Mutating a nanobody against an EthD domain-containing protein

The target was an EthD domain-containing protein from Leotiomycetes: MSFKVTVMYPNKLDTVFNMEHYLSNHMPLAEKIWGPLGLLNWELVEVVAGVDGKQSTFSVVNILTWNDGASYSAALKADDAARIFEDLPLVCNHEPIFVAGNVVARG

The starting binder was a nanobody (VHH): QVQLVESGGGLVQPGGSLRLSCAASGSLSSLNLVGWYRQAPGEQRESVASMFRNLPPTYADSVKGRFTISRDNAKNTVALQMNSLKPEDTAVYYCHALKFSPWDVDFYWGQGTQVTVSS

The two are predicted to dock like this:
Amino acid sequence: MSFKVTVMYPNKLDTVFNMEHYLSNHMPLAEKIWGPLGLLNWELVEVVAGVDGKQSTFSVVNILTWNDGASYSAALKADDAARIFEDLPLVCNHEPIFVAGNVVARG
Amino acid sequence: QVQLVESGGGLVQPGGSLRLSCAASGSLSSLNLVGWYRQAPGEQRESVASMFRNLPPTYADSVKGRFTISRDNAKNTVALQMNSLKPEDTAVYYCHALKFSPWDVDFYWGQGTQVTVSS
């Protein structure tokens, strides 16, 4: 089964997330560099509410599907990954949180 | 865990020079990416210069030939030498670093130092 990395951007009062830059520059750069290294696809979610209908802790969530965990770990350390991480502060004024794991079941 | 503190900002005339310094509280050699970013009022943050592991430094096109990034692992500092300064270089300059672990990335930012290029 595949490996998932969920990237979550904070939903703070002063959060500025540049969706145009993300879609037009950041994600194409990530696909170019990480696609050959095992990034299979990604799904971007603009969060509308938390589970209880209250304000969510996160504003934007990107669900990345990787071939396996070893591919993801190696991709983080690839020389060209520097370009993606250098661009990340231009996406959002707050750092994202990464959560990585295996798919253990599907419904 | 790692703290970054910038110094060296100030007011300078066009054509002048400044040297920014970033002191790290932890070992600088354990960081995978170190660099400088800047943000002018009302503008988006932009990358200025960075060093990734053992690779040659990378510079924004607008600063190539004028700015030089360097690191001193013995003094645990990263410096940005800024020459031939222009009014367009006016911004708050931030020191930034990344540390990789197998599944995570740790991000570190300084609080910033103001650089003003004006007559």
């Amino acid at each position: 089964m595949s490996f998932k990395v969920t990237v979550m951007y904070p939903n703070k009062l002063d959060t500025v997330f540049n969706m145009e830059h993300y879609l037009s520059n950041h994600m194409p750069l990530a696909e170019k560099i990480w696609g050959p290294l095992g990034l299979l696809n990604w799904e971007l979610v603009e969060v509308v509410a938390g589970v209880d209908g209250k304000q969510s802790t996160f504003s934007v969530v990107n669900i990345l599907t990787w071939n396996d965990g070893a591919s993801y770990s190696a991709a983080l350390k690839a020389d060209d990954a520097a370009r993606i991480f250098e661009d990340l502060p231009l996406v959002c004024n707050h750092e994202p949180i990464f959560v990585a794991g295996n798919v253990v079941a599907r419904g | 865990q790692v703290q970054l503190v910038e110094s060296g900002g100030g007011l300078v005339q066009p054509g002048g020079s400044l040297r920014l310094s970033c002191a790290a509280s932890g070992s600088l050699s354990s960081l995978n990416l170190v660099g400088w970013y800047r943000q002018a009022p009302g503008e988006q943050r932009e990358s200025v210069a960075s060093m990734f592991r053992n690779l040659p430094p990378t510079y924004a096109d607008s600063v190539k030939g004028r700015f030089t990034i360097s690191r001193d692992n013995a003094k645990n500092t990263v410096a940005l030498q800024m020459n031939s300064l222009k009014p367009e270089d006016t911004a708050v300059y931030y020191c930034h670093a990344l540390k990789f672990s197998p599944w995570d990335v740790d991000f570190y930012w300084g609080q910033g130092t103001q650089v003003t290029v004006s007559s």

The site was largely helical. Target residues L76, F85, L88, P89 and F98 offered nonpolar surface, interspersed with the charges of D79, R83, E86 and E95. The nanobody met them mainly through CDR2, CDR3 and its framework. Every structure and binding effect described here was computed, and however plausible, none was measured. Numbering is sequential along each chain and follows no antibody scheme, and all mutations were in the binder.

Round 1 combined T58→W in CDR2 with L98→Y in CDR3. The threonine had hydrogen-bonded to target R83, and the leucine had rested against target F85. Predicted affinity was lower than for the starting design, which remained the current lead. No reliable pose emerged, but either aromatic ring may have been too bulky.

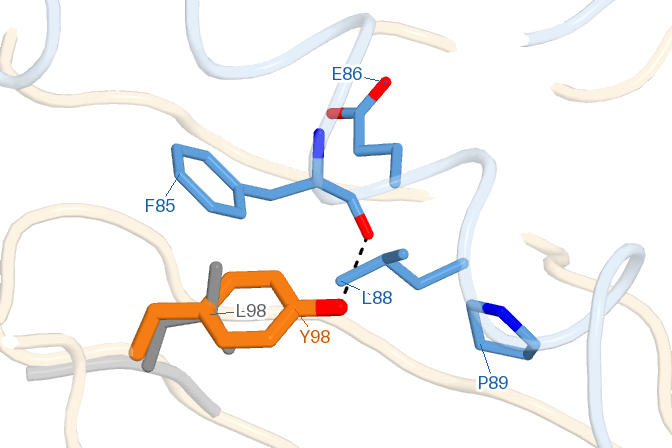
L98→Y beside target F85, E86, L88 and P89, with the old side chain gray, the new one orange and target residues blue. Each close-up shows one of several predicted models, with close polar atoms joined by dashes; the text follows the consensus of the predictions, so the two can differ.

Round 2 made S50→R in CDR2, where serine had hydrogen-bonded to target E86. Computed binding went down sharply, and the binder could not be placed with confidence. Although arginine complements glutamate in charge, it was perhaps too long for a site that serine already spanned.

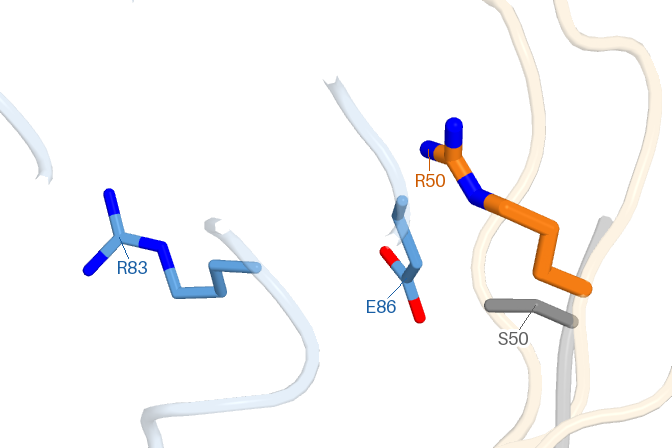
S50→R beside target R83 and E86.

In round 3, L33→R replaced a CDR1 residue lying against target E86, and T58→D replaced the partner of target R83. The result was a large predicted loss, with no dependable pose. Both charges looked complementary, but a salt bridge repays the cost of shedding water only when its geometry is good.

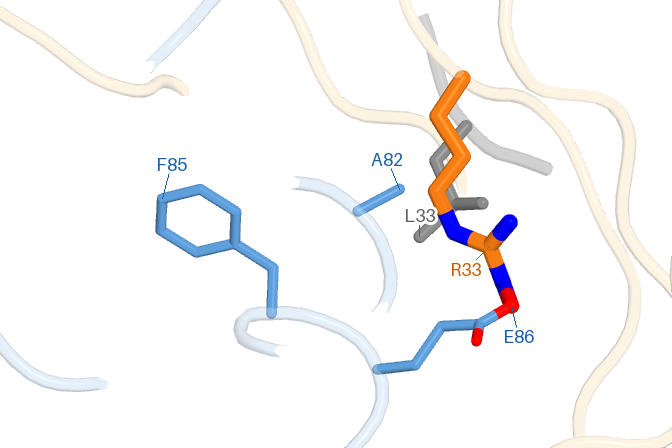
L33→R beside target A82, F85 and E86.

Round 4 tested H96→K at the base of CDR3, where histidine only grazed target P89. The modelled interface deteriorated and the pose became uncertain. So faint a contact did not explain the loss.

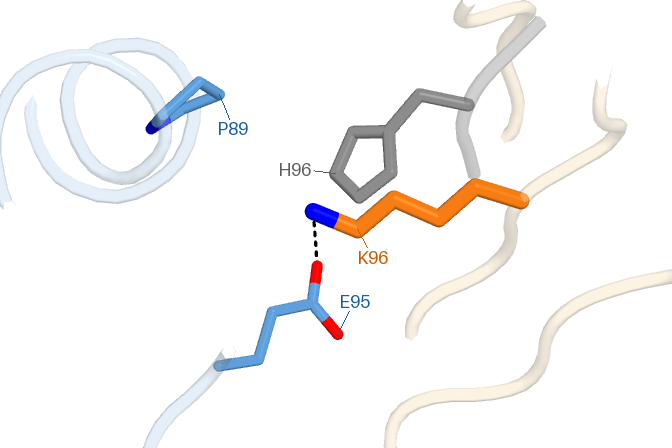
H96→K beside target P89 and E95.

Round 5 paired L55→P with T58→R, changing CDR2 residues that touched target D79 and R83, respectively. Predicted affinity was much lower, and no convincing complex formed. Proline restricts the backbone and may have distorted the loop, though the round did not separate the two mutations.

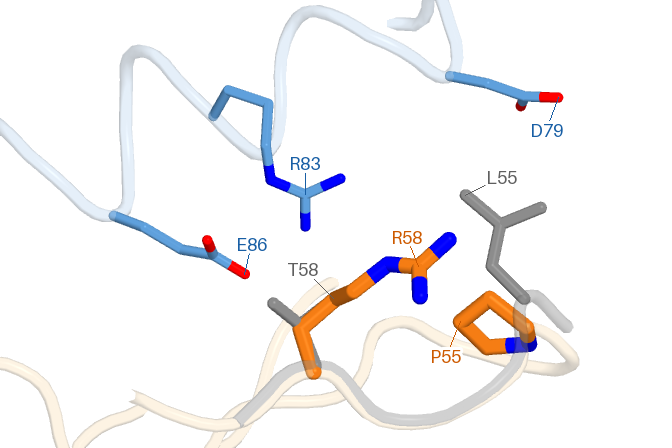
T58→R and L55→P laid onto the earlier pose, near target D79, R83 and E86.

Round 6 introduced R53→G and W103→Y. The CDR2 arginine had formed a salt bridge with target D79 and a hydrogen bond to the backbone of target K77, while the CDR3 tryptophan had covered target F3 and G69. A large predicted loss followed. The pose was unresolved, but glycine has no side chain to sustain the salt bridge, a likely cost.

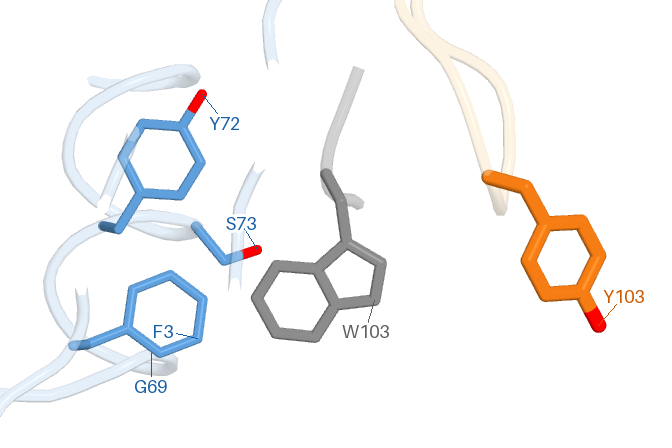
W103→Y laid onto the earlier pose, near target F3, G69, Y72 and S73.

Round 7 joined L55→F, next to target D79, with F107→Y in CDR3, whose ring had nestled among target L88, E95, P96 and F98. Computed binding went down, leaving no trustworthy pose. Burying a hydroxyl in that mostly nonpolar patch may have contributed.

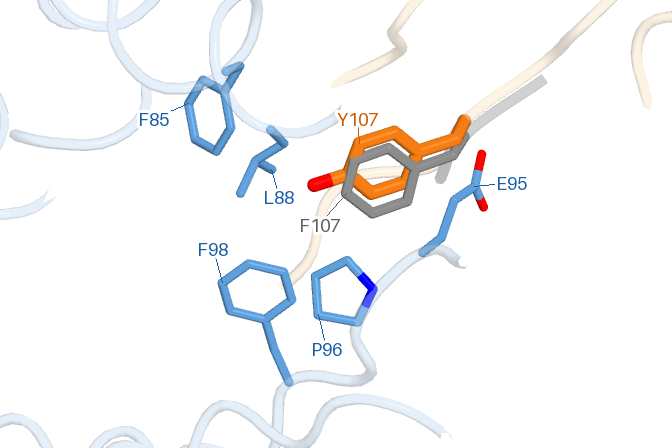
F107→Y beside target F85, L88, E95, P96 and F98.

Round 8 made L33→Y, L55→I and F107→W, at positions touching target E86, D79 and the L88 patch, respectively. The modelled interface deteriorated severely. New contacts could not be assigned, although two larger side chains suggested crowding.

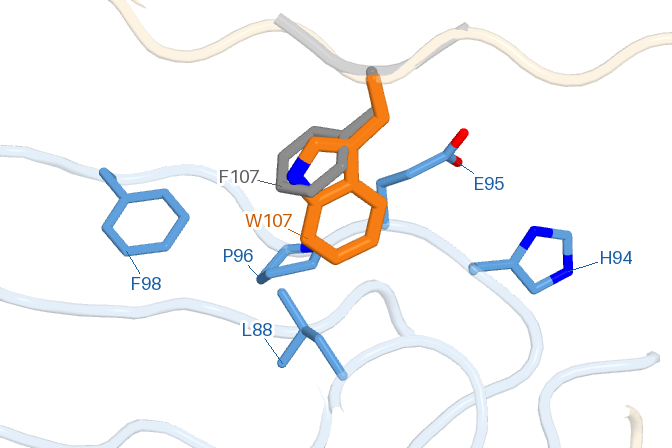
F107→W laid onto the earlier pose, near target L88, E95, P96 and F98.

Round 9 brought F52→R, P102→R and F107→E. Binder F52 had leaned on target D79 and A82, the proline's backbone had hydrogen-bonded to target S73, and binder F107 had covered the target's L88 patch. Predicted affinity was lower, with no settled pose. Exchanging three nonpolar side chains for charges probably sacrificed packing.

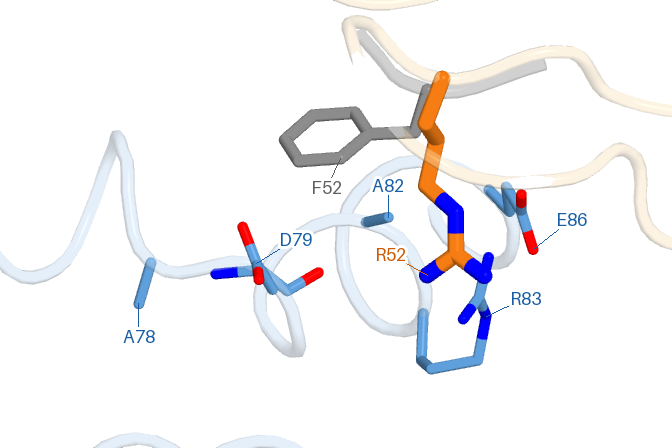
F52→R laid onto the earlier pose, near target D79, A82, R83 and E86.

Round 10 combined R53→Y, H96→M and F107→N, altering the bridge to target D79, the light touch on target P89 and the ring against target L88. Computed binding went down steeply. The binder had no reliable placement, and losing both a charge pair and an aromatic contact was a plausible cause.

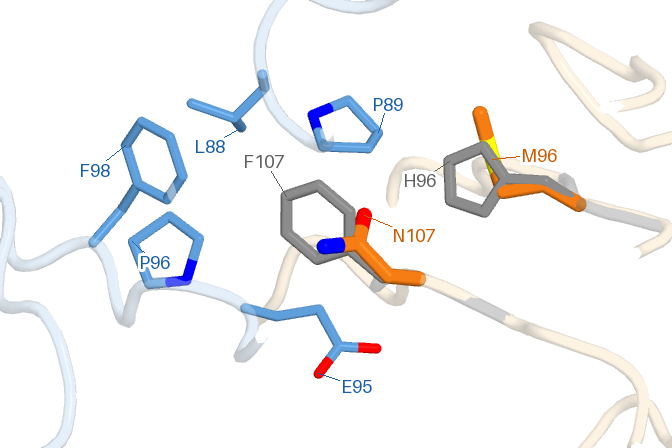
F107→N and H96→M laid onto the earlier pose, near target L88, P89, E95 and F98.

Round 11 made L28→I in CDR1, where leucine had no steady contact with the target. This gave a predicted gain, and the variant became the current lead. Isoleucine made no steady contact either, but binder V105 gained packing with target F98 while binder F100 lost it with target K77. The effect was presumably indirect, perhaps through loop shape.

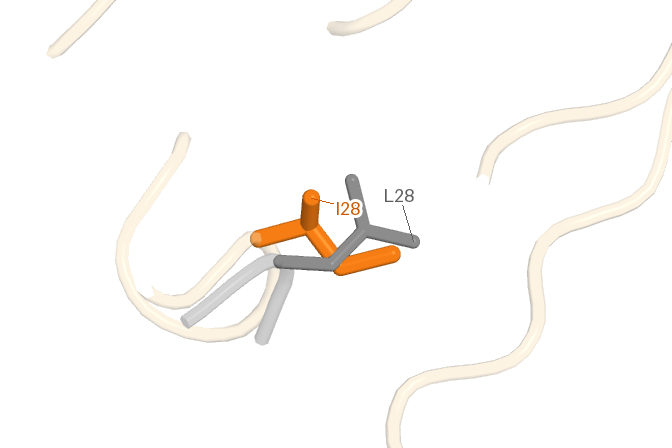
L28→I, with no target residue close enough to be drawn.

Round 12 tried L55→Q, L98→V and V105→I, whose original residues touched target D79, F85, and both F85 and F98, respectively. Predicted affinity was essentially unchanged, and the mutations were not kept. Glutamine added a hydrogen bond to target D79 and isoleucine also reached target L76, but the shorter valine lost target F85. These effects may have cancelled.

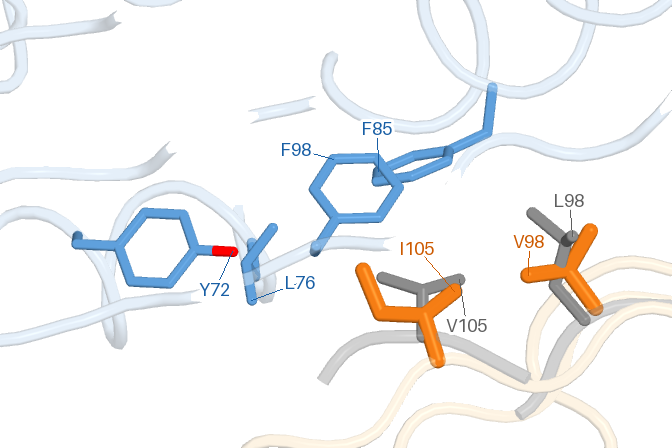
V105→I and L98→V beside target Y72, L76, F85 and F98.

Round 13 paired L33→I with S101→E. In the current lead, the leucine lay against target F85 and E86, and the CDR3 serine brushed target L76. The predicted loss was large, and the pose indeterminate. Branching nearer the backbone might have spoiled the fit, or the new charge might have been ill suited to its nonpolar neighbour.

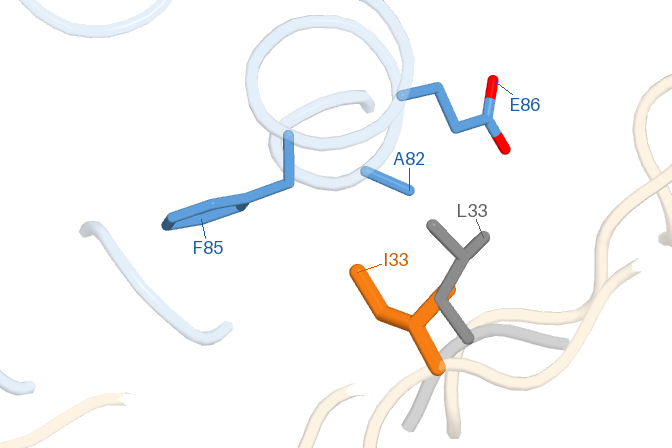
L33→I beside target A82, F85 and E86.

Round 14 combined V34→I, T58→R and W103→Y. The CDR1 valine had no steady target contact, the threonine bonded to target R83, and the tryptophan touched target F3, G69 and Y72. The modelled interface improved, and all three mutations entered the current lead. Binder I34 stayed out of steady contact, while binder R58 formed a salt bridge with target E86 despite lying against the like-charged target R83. The tyrosine kept the tryptophan's partners and added packing with target S73 and a backbone hydrogen bond to target Y72. Elsewhere, binder R53 and V105 lost packing with target K77 and F98, respectively. The new polar contacts may have outweighed this, which cast suspicion on L55→P and R53→G in rounds 5 and 6, although the background differed.

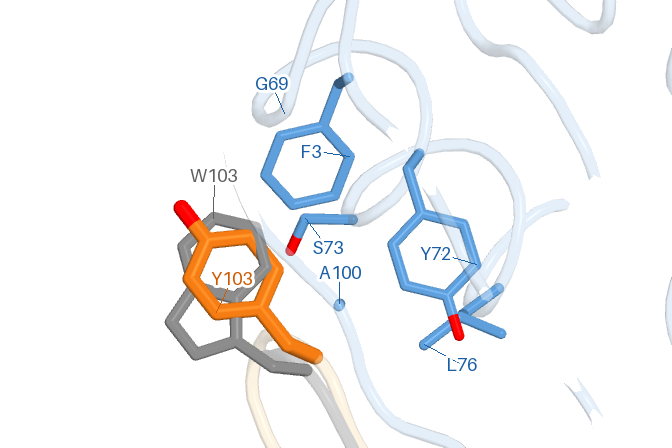
W103→Y beside target F3, G69, Y72, S73, L76 and A100.

Round 15 made S50→L and P102→G, replacing residues hydrogen-bonded to target E86 and S73. Computed binding went up greatly, and both mutations were carried forward. Neither bond survived: leucine lay against target E86, and glycine only skimmed target S73 and L76. However, binder framework residue S47 now hydrogen-bonded to target E86, and binder F52 shifted from target D79 to A81. Binder L33 and V105 lost packing with target E86 and F85, respectively. Leucine may have filled space while glycine let CDR3 relax, but their contributions were not separated.

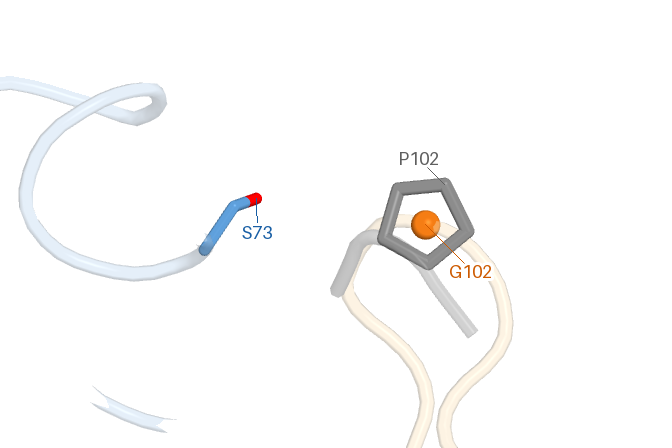
P102→G beside target S73.

Round 16 introduced F52→R, L55→H and F107→L, at residues touching target A81 and A82, D79, and the L88 patch, respectively. Predicted affinity was far lower. The binder adopted a different pose, in which the arginine just reached target T15 and the other two made no steady contact. Removing both rings probably undermined the earlier arrangement.

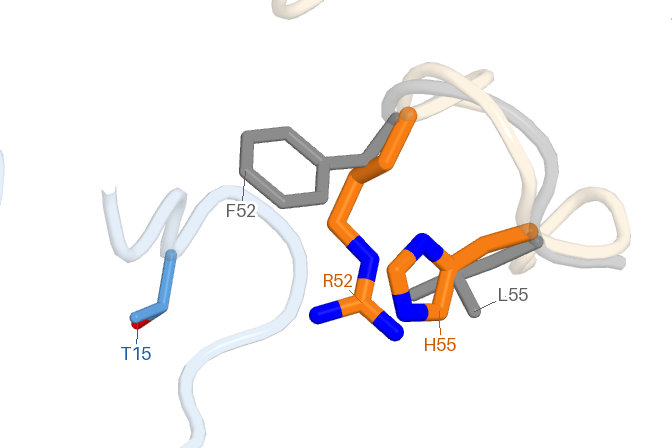
F52→R and L55→H near target T15, with the old binder laid onto the new pose.

Round 17 tested H96→W and L98→K, where histidine grazed target P89 and leucine rested on target F85. The modelled interface deteriorated greatly, with no credible pose. A charge facing the target's phenylalanine, or excess bulk at the base of CDR3, could have been responsible.

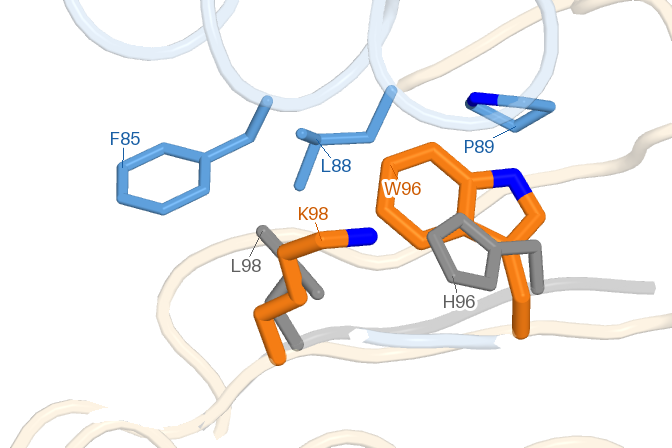
L98→K and H96→W beside target F85, L88 and P89.

The best design was the lead from round 15, which carried L28→I, V34→I, S50→L, T58→R, P102→G and W103→Y and showed a large predicted gain over the start: QVQLVESGGGLVQPGGSLRLSCAASGSISSLNLIGWYRQAPGEQRESVALMFRNLPPRYADSVKGRFTISRDNAKNTVALQMNSLKPEDTAVYYCHALKFSGYDVDFYWGQGTQVTVSS

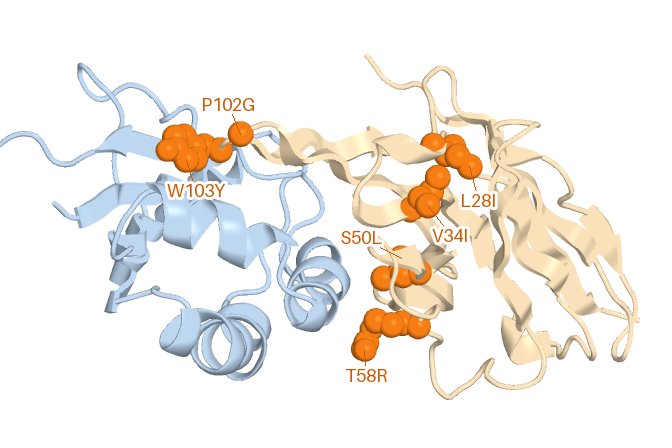
The whole final complex, with the target pale blue, the binder pale orange and side chains that differ from the start as orange spheres.

For this target, the predictions favored a nonpolar CDR3 face: binder L98 and F100 on target F85, binder V105 on target L76 and F98, and binder F107 among target L88, E95, P96 and F98. An aromatic residue at binder position 103, tyrosine in the best design, covered target F3, G69 and Y72, with glycine just before it.

They also favored well-placed partners for the target's acids. Binder R53 bridged to target D79, and binder W109 hydrogen-bonded to target E95. Target E86 was surrounded by a salt bridge from binder R58, a hydrogen bond from binder S47, packing from binder L50 and a bond to its backbone from binder Y37. Nearby, binder F52 covered target A81 and A82.

The predictions disfavored arginine at binder position 50 and lysine at 96, each tested alone. Every variant that replaced binder L33, F52, R53 or F107 also brought a predicted loss, as did those with tyrosine or lysine at 98, though always alongside other mutations. On this evidence, the nonpolar contacts were best preserved, and a nearby opposite charge was not reason enough to add a charged side chain.